# Mutating a minibinder against Paraquat-inducible protein B

The target is Paraquat-inducible protein B from the Pseudomonas syringae group.

Target sequence: MVFVARIQNHGGWTAVNQFKMTGADMFIHMDRREPRSKGDFVGDKFHLSVAPRHVASAFDAIGKLLQADDSPVDKWKVTDMSCVHTYSPAQHARVTQGAQFTLYAKPDRADNTYSPEYMGKMRGMISSIERELHAAGVAQSNHRPESDVAPGHWAYASYRNEHRSERAGSSSQANELEREPFFQLVSFPDVAASPVKSGASSRSLMPPPWTR

Starting binder, the first reference: MSDIEVERIIIDEDAYLRLVSGDRPPADYPAFLRFLDENGLLLIVPAPHPGRIEVTPEAIERFRASR

Folding the sequences together gives this model.
Amino acid sequence: MVFVARIQNHGGWTAVNQFKMTGADMFIHMDRREPRSKGDFVGDKFHLSVAPRHVASAFDAIGKLLQADDSPVDKWKVTDMSCVHTYSPAQHARVTQGAQFTLYAKPDRADNTYSPEYMGKMRGMISSIERELHAAGVAQSNHRPESDVAPGHWAYASYRNEHRSERAGSSSQANELEREPFFQLVSFPDVAASPVKSGASSRSLMPPPWTR
Amino acid sequence: MSDIEVERIIIDEDAYLRLVSGDRPPADYPAFLRFLDENGLLLIVPAPHPGRIEVTPEAIERFRASR
């Protein structure tokens, strides 16, 4: 009840024209009325994991990003924390503790490929979400989904492909997910933050002898 | 229409590592992906084909030359 009202309040001036909000199966589903991705869903999705007491605060911090006209995400959902007590203990634990937000990625092209523009927008969306949640003081969850992988610089976001992975997870699954170009492109840090990584050498002068 | 009709190829990490085996500095596939993205050269991430990207041989050579 309260959680649903907060989502409506944050989406009411922008998202009403673009997103349809539907309550079902302990989630509030957000679907863009005119989807922009032309391909089929091929399993790629992200979870956002926050302290359970901060789910409403997290929505306050990022709901505008997810509902913005330039959002690459046509479909996402968030756990309705007011309704979770009516569901099974297993569902309650997973979706209240660490899988509270789900963002679905879907190929923007009809041939089921992602364009460079789509990949850039998705990376920017995840980066903005990470910044906004941090700036709002949203606490991290201790229960990120075991099925997911994340780079060290994501505090909240994590990734899996649900067609090629199991909810229980494994080290083999994590290794395969971490090698996916989709994941690597979305997860690499901003360019300005990375020059030290490529230059991790004992020689500070960096003399490229072949250019001499 | 151009004298630059470059064939696009679909590769994965292992194929990339084979192409640049022996290079100095050593292969760095994440850096390659970042280079492609930053320069608008990584056009497509083929789905549902896990681990694959579509590039041109020229893009690979540009990265190797930029290292």

None of these binders has been made or tested; their structures and binding effects are all computed predictions.

## Y29->S + L33->I

When Y29->S + L33->I is introduced, the predicted complex is far weaker. In the binder's second helix, L33 rests against target P181 and Q184, which Y29 only grazes. The mutant cannot be placed reliably, so its contacts are unknown. Isoleucine branches closer to the backbone than leucine and may fit this helix less well.

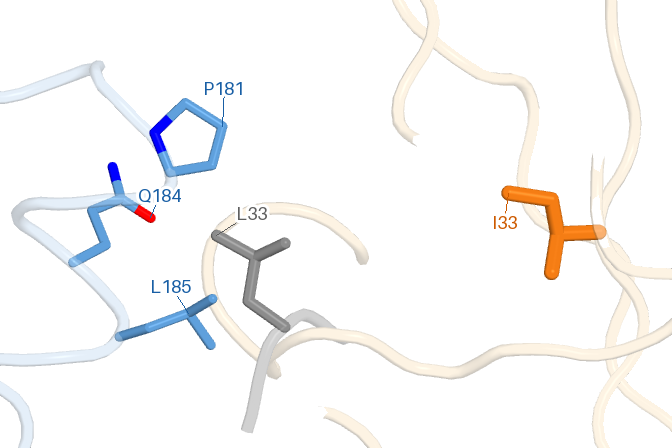
L33->I near target P181, Q184 and L185, with the mutant overlaid on the reference pose, the old side chain gray, the new one orange and target residues blue. These views use one predicted model apiece and draw its polar contacts as dashes; only those that persist from model to model count as bonds in the text.

## L43->M + A47->R

The L43->M + A47->R mutant is predicted to bind less strongly. Binder L43 hardly reaches the target, whereas loop residue A47 touches target V42 and shares a backbone hydrogen bond with N112. A long arginine might disturb that close approach, but there is no trustworthy pose to check.

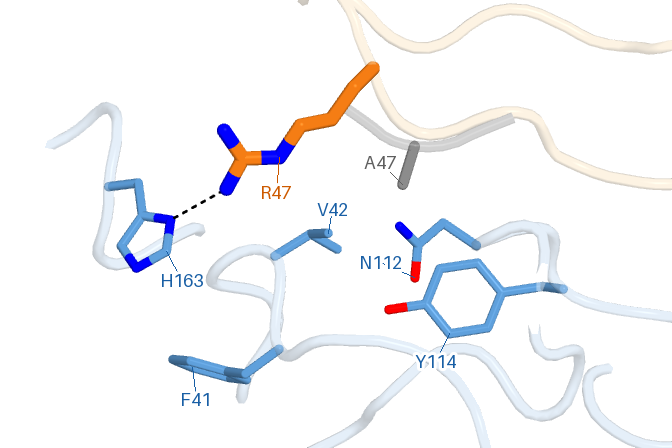
A47->R near target F41, V42 and N112.

## L42->F + L43->A + P50->R

With L42->F + L43->A + P50->R in the reference, predicted binding improves greatly, and all three mutations are kept. Binder loop residue L42 meets only target L185, while the larger F42 also reaches P116 and M119. R50 trades proline's contact with target R164 for a salt bridge to E176 and packing against E180 and the like-charged R179. Binder A43 stays peripheral.

The binder also shifts, and its I44 gains a backbone hydrogen bond to target Y114. Any of these changes could contribute.

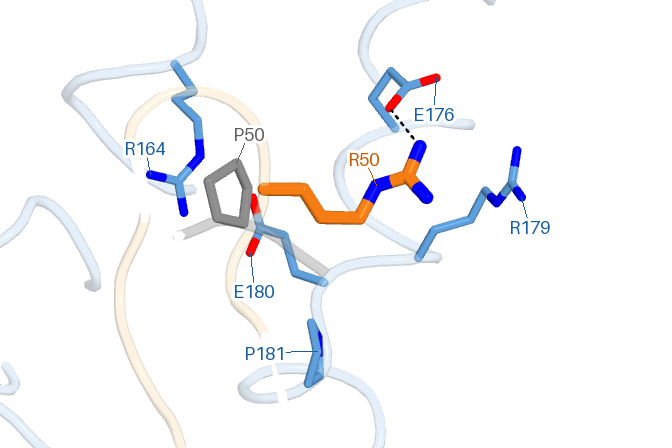
P50->R among target R164, E176, R179 and E180.

## V6->G + D37->L

The V6->G + D37->L mutant outperforms the reference in predicted binding and replaces it. Binder position 6 makes no lasting contact either way. In the second helix, L37 gives up aspartate's salt bridge with target R123, keeps F188 and adds M119. A nonpolar side chain plausibly suits this greasy patch better than a charge does.

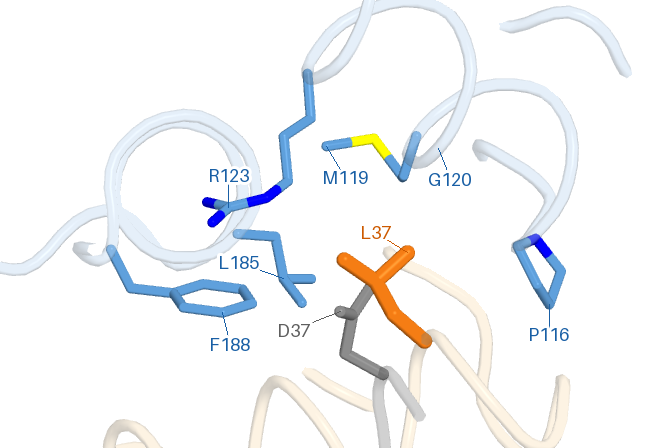
D37->L facing target M119, R123, L185 and F188.

## E13->L + R50->Q

When E13->L + R50->Q is introduced, the modelled complex is about as tight as before, and the reference stays. Binder L13 loses a hydrogen bond to target Q184. Q50 exchanges the salt bridge with target E176 for a hydrogen bond to the backbone of R179. The pose shifts and binder R34 reaches target D190, so gains may offset losses.

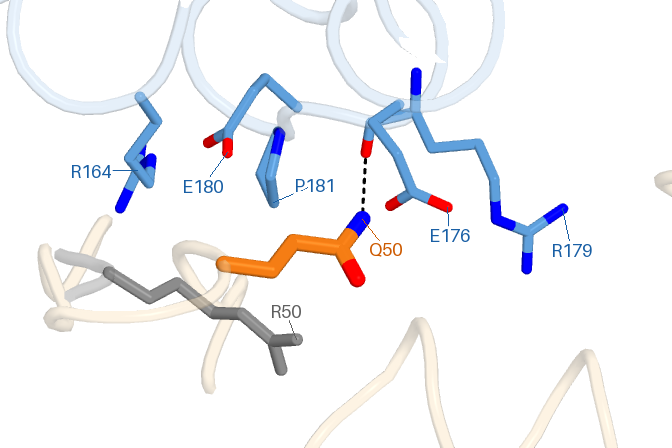
R50->Q beside target E176, R179 and E180.

## L33->V + G51->Q

The L33->V + G51->Q mutant is expected to bind much less strongly. Binder Q51 keeps glycine's backbone hydrogen bond to target E180 and adds bonds to D44 and the F182 backbone. However, the shorter V33 loses target Q184, the pose moves, and binder L37 leaves target M119. New hydrogen bonds may not repay disturbed packing.

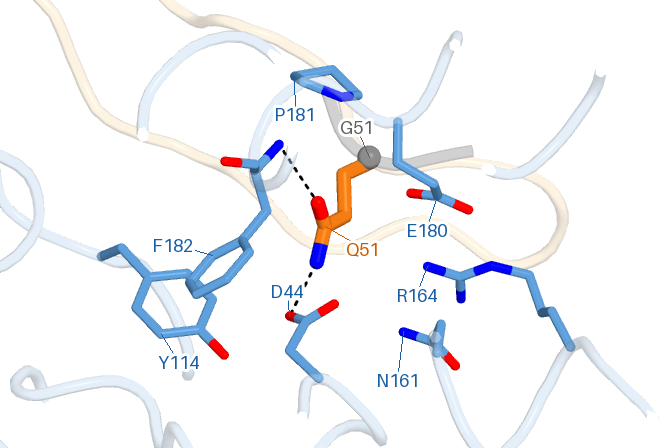
G51->Q among target D44, E180, P181 and F182.

## R34->H + A43->W

Introducing R34->H + A43->W makes predicted binding decline. Binder R34, in the second helix, lies against target F188 and hydrogen-bonds to the backbone of P189. Histidine keeps F188 and reaches target V191 but loses that bond, a possible cause of the decline. Despite its size, binder W43 only skims the surface.

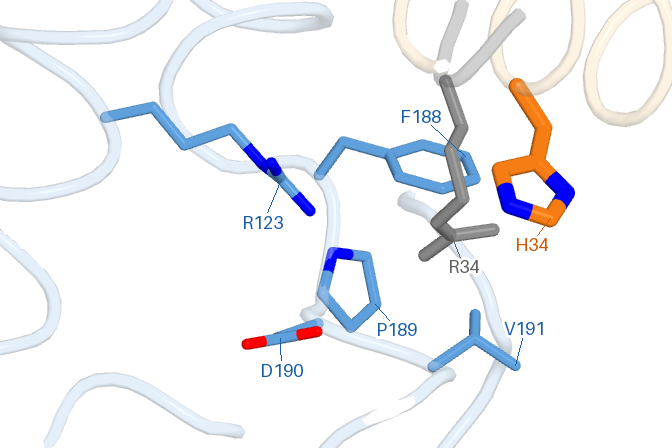
R34->H near target F188, P189 and V191.

## P25->D + G51->A

In predicted binding, P25->D + G51->A surpasses the reference and is carried forward. Binder position 25 has no persistent contact before or after. A51 retains the backbone bond to target E180 and adds packing on P181, while binder I44 gains target F182. A methyl group may be enough to snug this loop against the target.

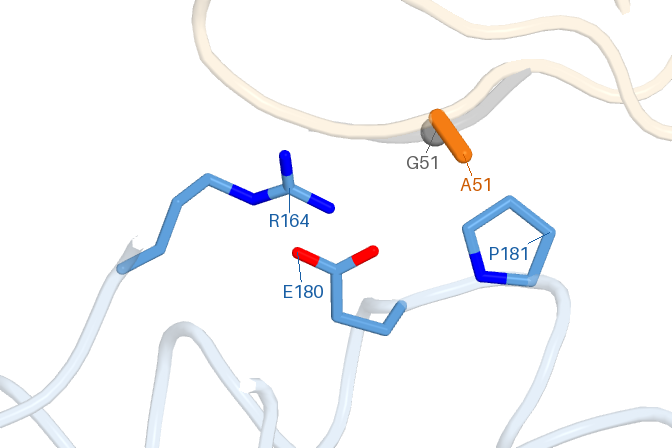
G51->A beside target R164, E180 and P181.

## R34->K + R50->H

With R34->K + R50->H, the computed complex is weaker. Binder K34 preserves the charge and the contact with target F188, yet loses the bond to the P189 backbone, just as histidine does. H50 keeps only target R179, giving up E176, E180 and P181. Arginine's reach and broad hydrogen-bonding tip may matter at either site.

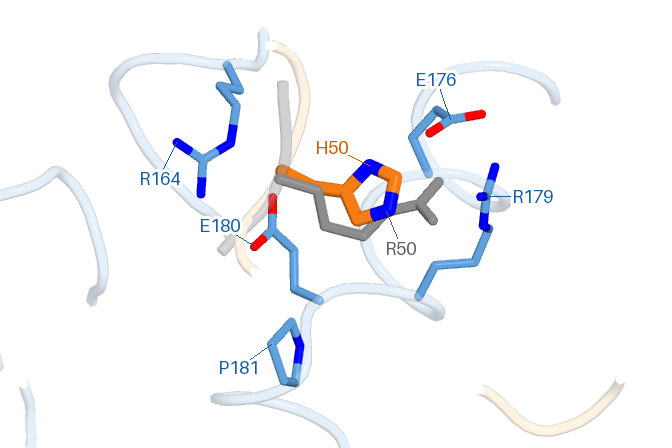
R50->H near target E176, R179, E180 and P181.

## L33->M + R34->W

The L33->M + R34->W mutant is predicted to bind far less strongly. Binder L33 spans target Q184, L185 and F188, whereas methionine holds only L185. W34 still meets target F188 but makes no bond to P189. Being hydrophobic is apparently not enough on this helix face; shape seems to count too.

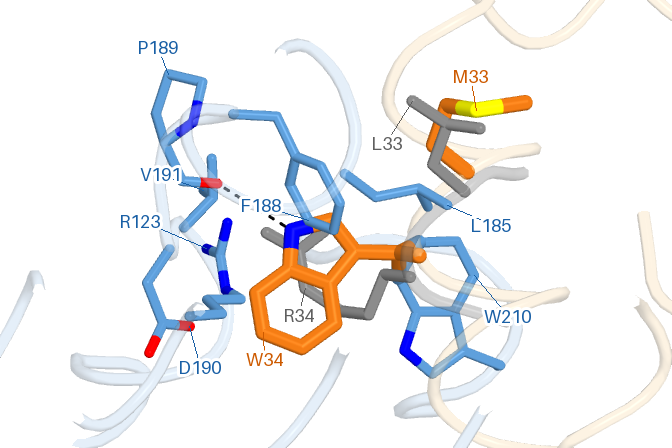
L33->M + R34->W facing target L185, F188 and P189.

## I44->V + A51->E

When I44->V + A51->E enters the reference, modelled binding improves, and both mutations are kept. In the binder's second strand, V44 holds the backbone bond to target Y114 and packing on Y114 and M119, but sheds P181, F182 and L185. E51 keeps its backbone bond, loses target P181 and brings a negative charge near target D44 and E180. Binder L37 does gain target L185, but the contacts do not readily explain the improvement.

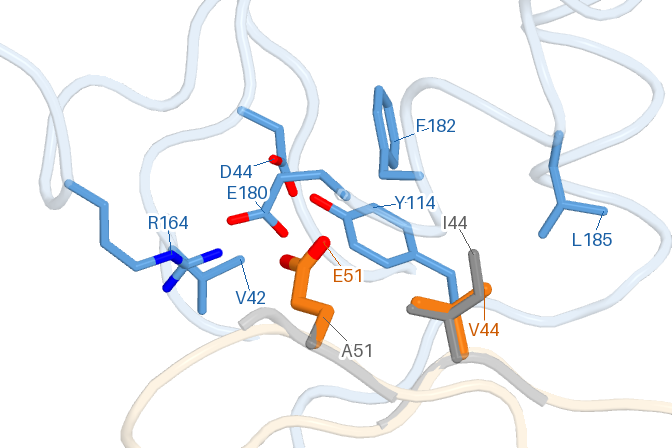
I44->V + A51->E with target D44, Y114, E180, F182 and L185.

## G40->P + V44->I

The G40->P + V44->I mutant falls far below the reference in predicted binding. Binder P40 presses on target P116, which glycine only brushes. I44 regains target L185 as binder I53 loses it. Since isoleucine serves at position 44 in earlier references, suspicion falls partly on proline, which restricts a loop's backbone far more than glycine.

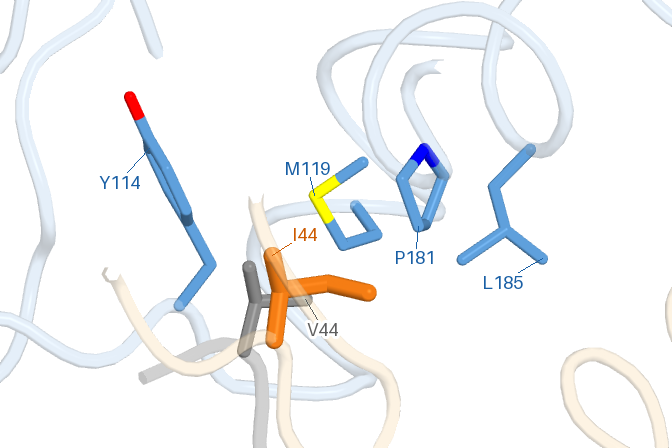
V44->I near target Y114, M119 and L185.

## P30->Y + L33->Y + A43->K

When P30->Y + L33->Y + A43->K is introduced, the predicted complex is much weaker. Binder Y30 extends beyond target F188 to P189 and M206, Y33 adds a hydrogen bond to target Q184, and K43 settles against target T113. These added contacts do not explain the loss, although the tyrosines may be too bulky for the helix face.

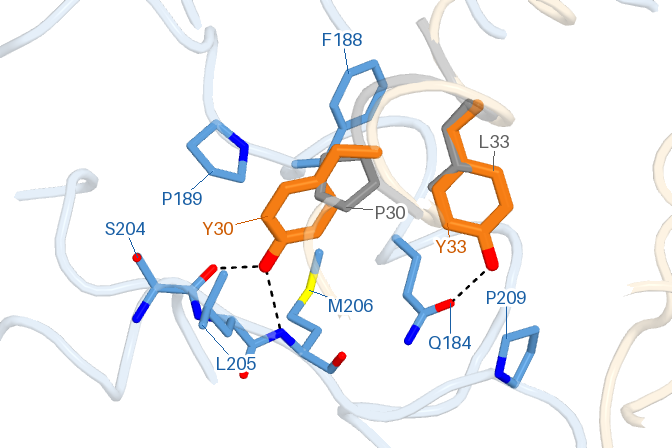
P30->Y + L33->Y near target Q184, F188, P189 and M206.

## L33->M + L37->D + E51->K

The L33->M + L37->D + E51->K mutant is expected to bind far less strongly. Binder K51 replaces like-charge pairings with salt bridges to target D44 and E180, though it sits near the positive R164. D37 recovers its bridge to target R123 but loses M119 and F188, and M33 loses target Q184. Salt bridges must compete with water, and here they may be worth less than the lost packing.

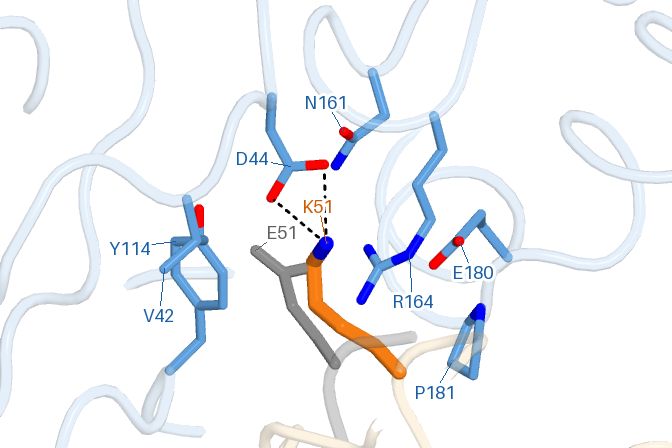
E51->K among target D44, Y114, R164 and E180.

## P30->A + A43->G

Adding P30->A + A43->G to the reference lowers predicted binding. Binder A30 touches target F188 as proline does, and position 43 remains marginal, but binder H49 loses its backbone hydrogen bond to target R164. Both mutations allow more backbone motion, which could make the binding shape harder to hold.

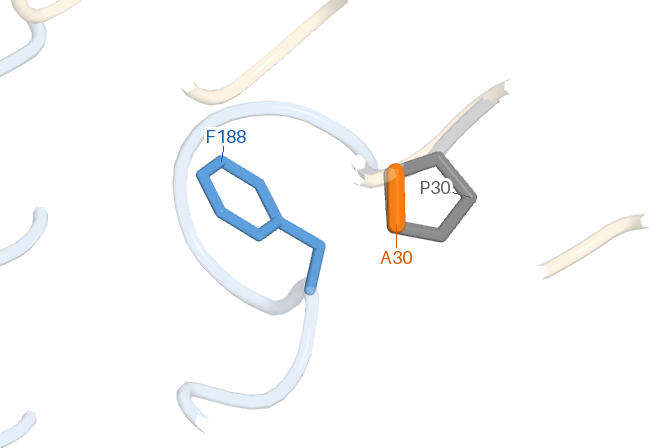
P30->A beside target F188.

## F42->L + V45->A + R52->W

The F42->L + V45->A + R52->W mutant greatly underperforms the reference in computed binding. Binder L42 keeps target P116 and L185 but loses M119, and A45 nearly lets go of target T113. W52, like arginine, scarcely reaches target P181. The pose shifts, perhaps because the smaller side chains leave gaps.

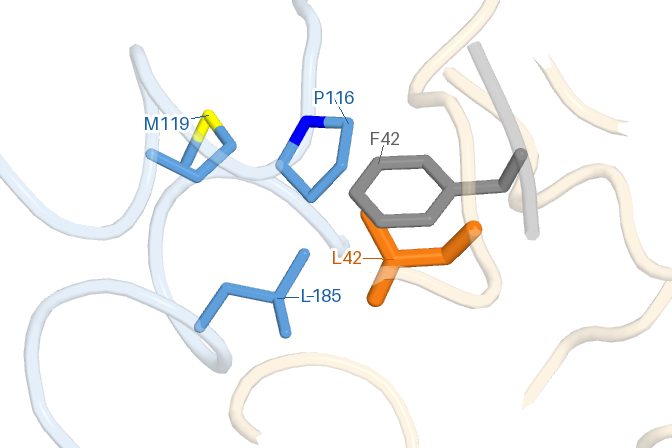
F42->L facing target P116, M119 and L185.

## The final design

The best design is the reference established by I44->V + A51->E, and its predicted binding is far better than that of the starting binder. Altogether it carries V6->G + P25->D + D37->L + L42->F + L43->A + I44->V + P50->R + G51->E.

Final binder: MSDIEGERIIIDEDAYLRLVSGDRDPADYPAFLRFLLENGLFAVVPAPHRERIEVTPEAIERFRASR

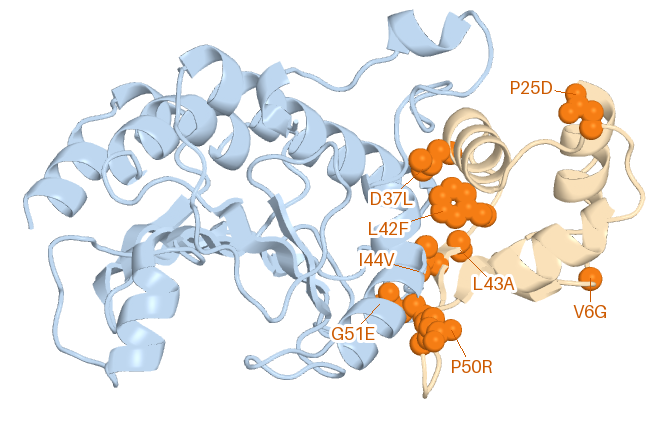
The final complex, with the target pale blue, the binder pale orange and side chains that differ from the start as orange spheres.

## What this target wants from a binder

The predictions favor well-fitted nonpolar side chains over target P116, M119, L185 and F188: leucines at binder positions 33 and 37 and phenylalanine at 42, with P30 alongside. Every mutant that replaces L33 fares far worse, although each carries other mutations, so this preference, like the others, is inferred. Arginine seems best at binder position 34, where it can both lie on target F188 and bond to the P189 backbone.

Along the second strand, the predictions favor a backbone hydrogen bond from binder V44 to target Y114, with binder V45 covering target T113. Binder H49 and E51 then offer backbone bonds to target R164 and E180, and binder I53 covers target P181 and L185. Arginine at binder position 50 pairs with target E176, though glutamine appears tolerable. Alanine and glutamate at 51 both occur in improved mutants, while glutamine and lysine occur in much poorer ones.

The changes to avoid, on these predictions, are bulky aromatics at binder positions 30, 33 and 34, proline at 40, smaller side chains at 42 and 45, and polar contacts gained at the expense of hydrophobic packing.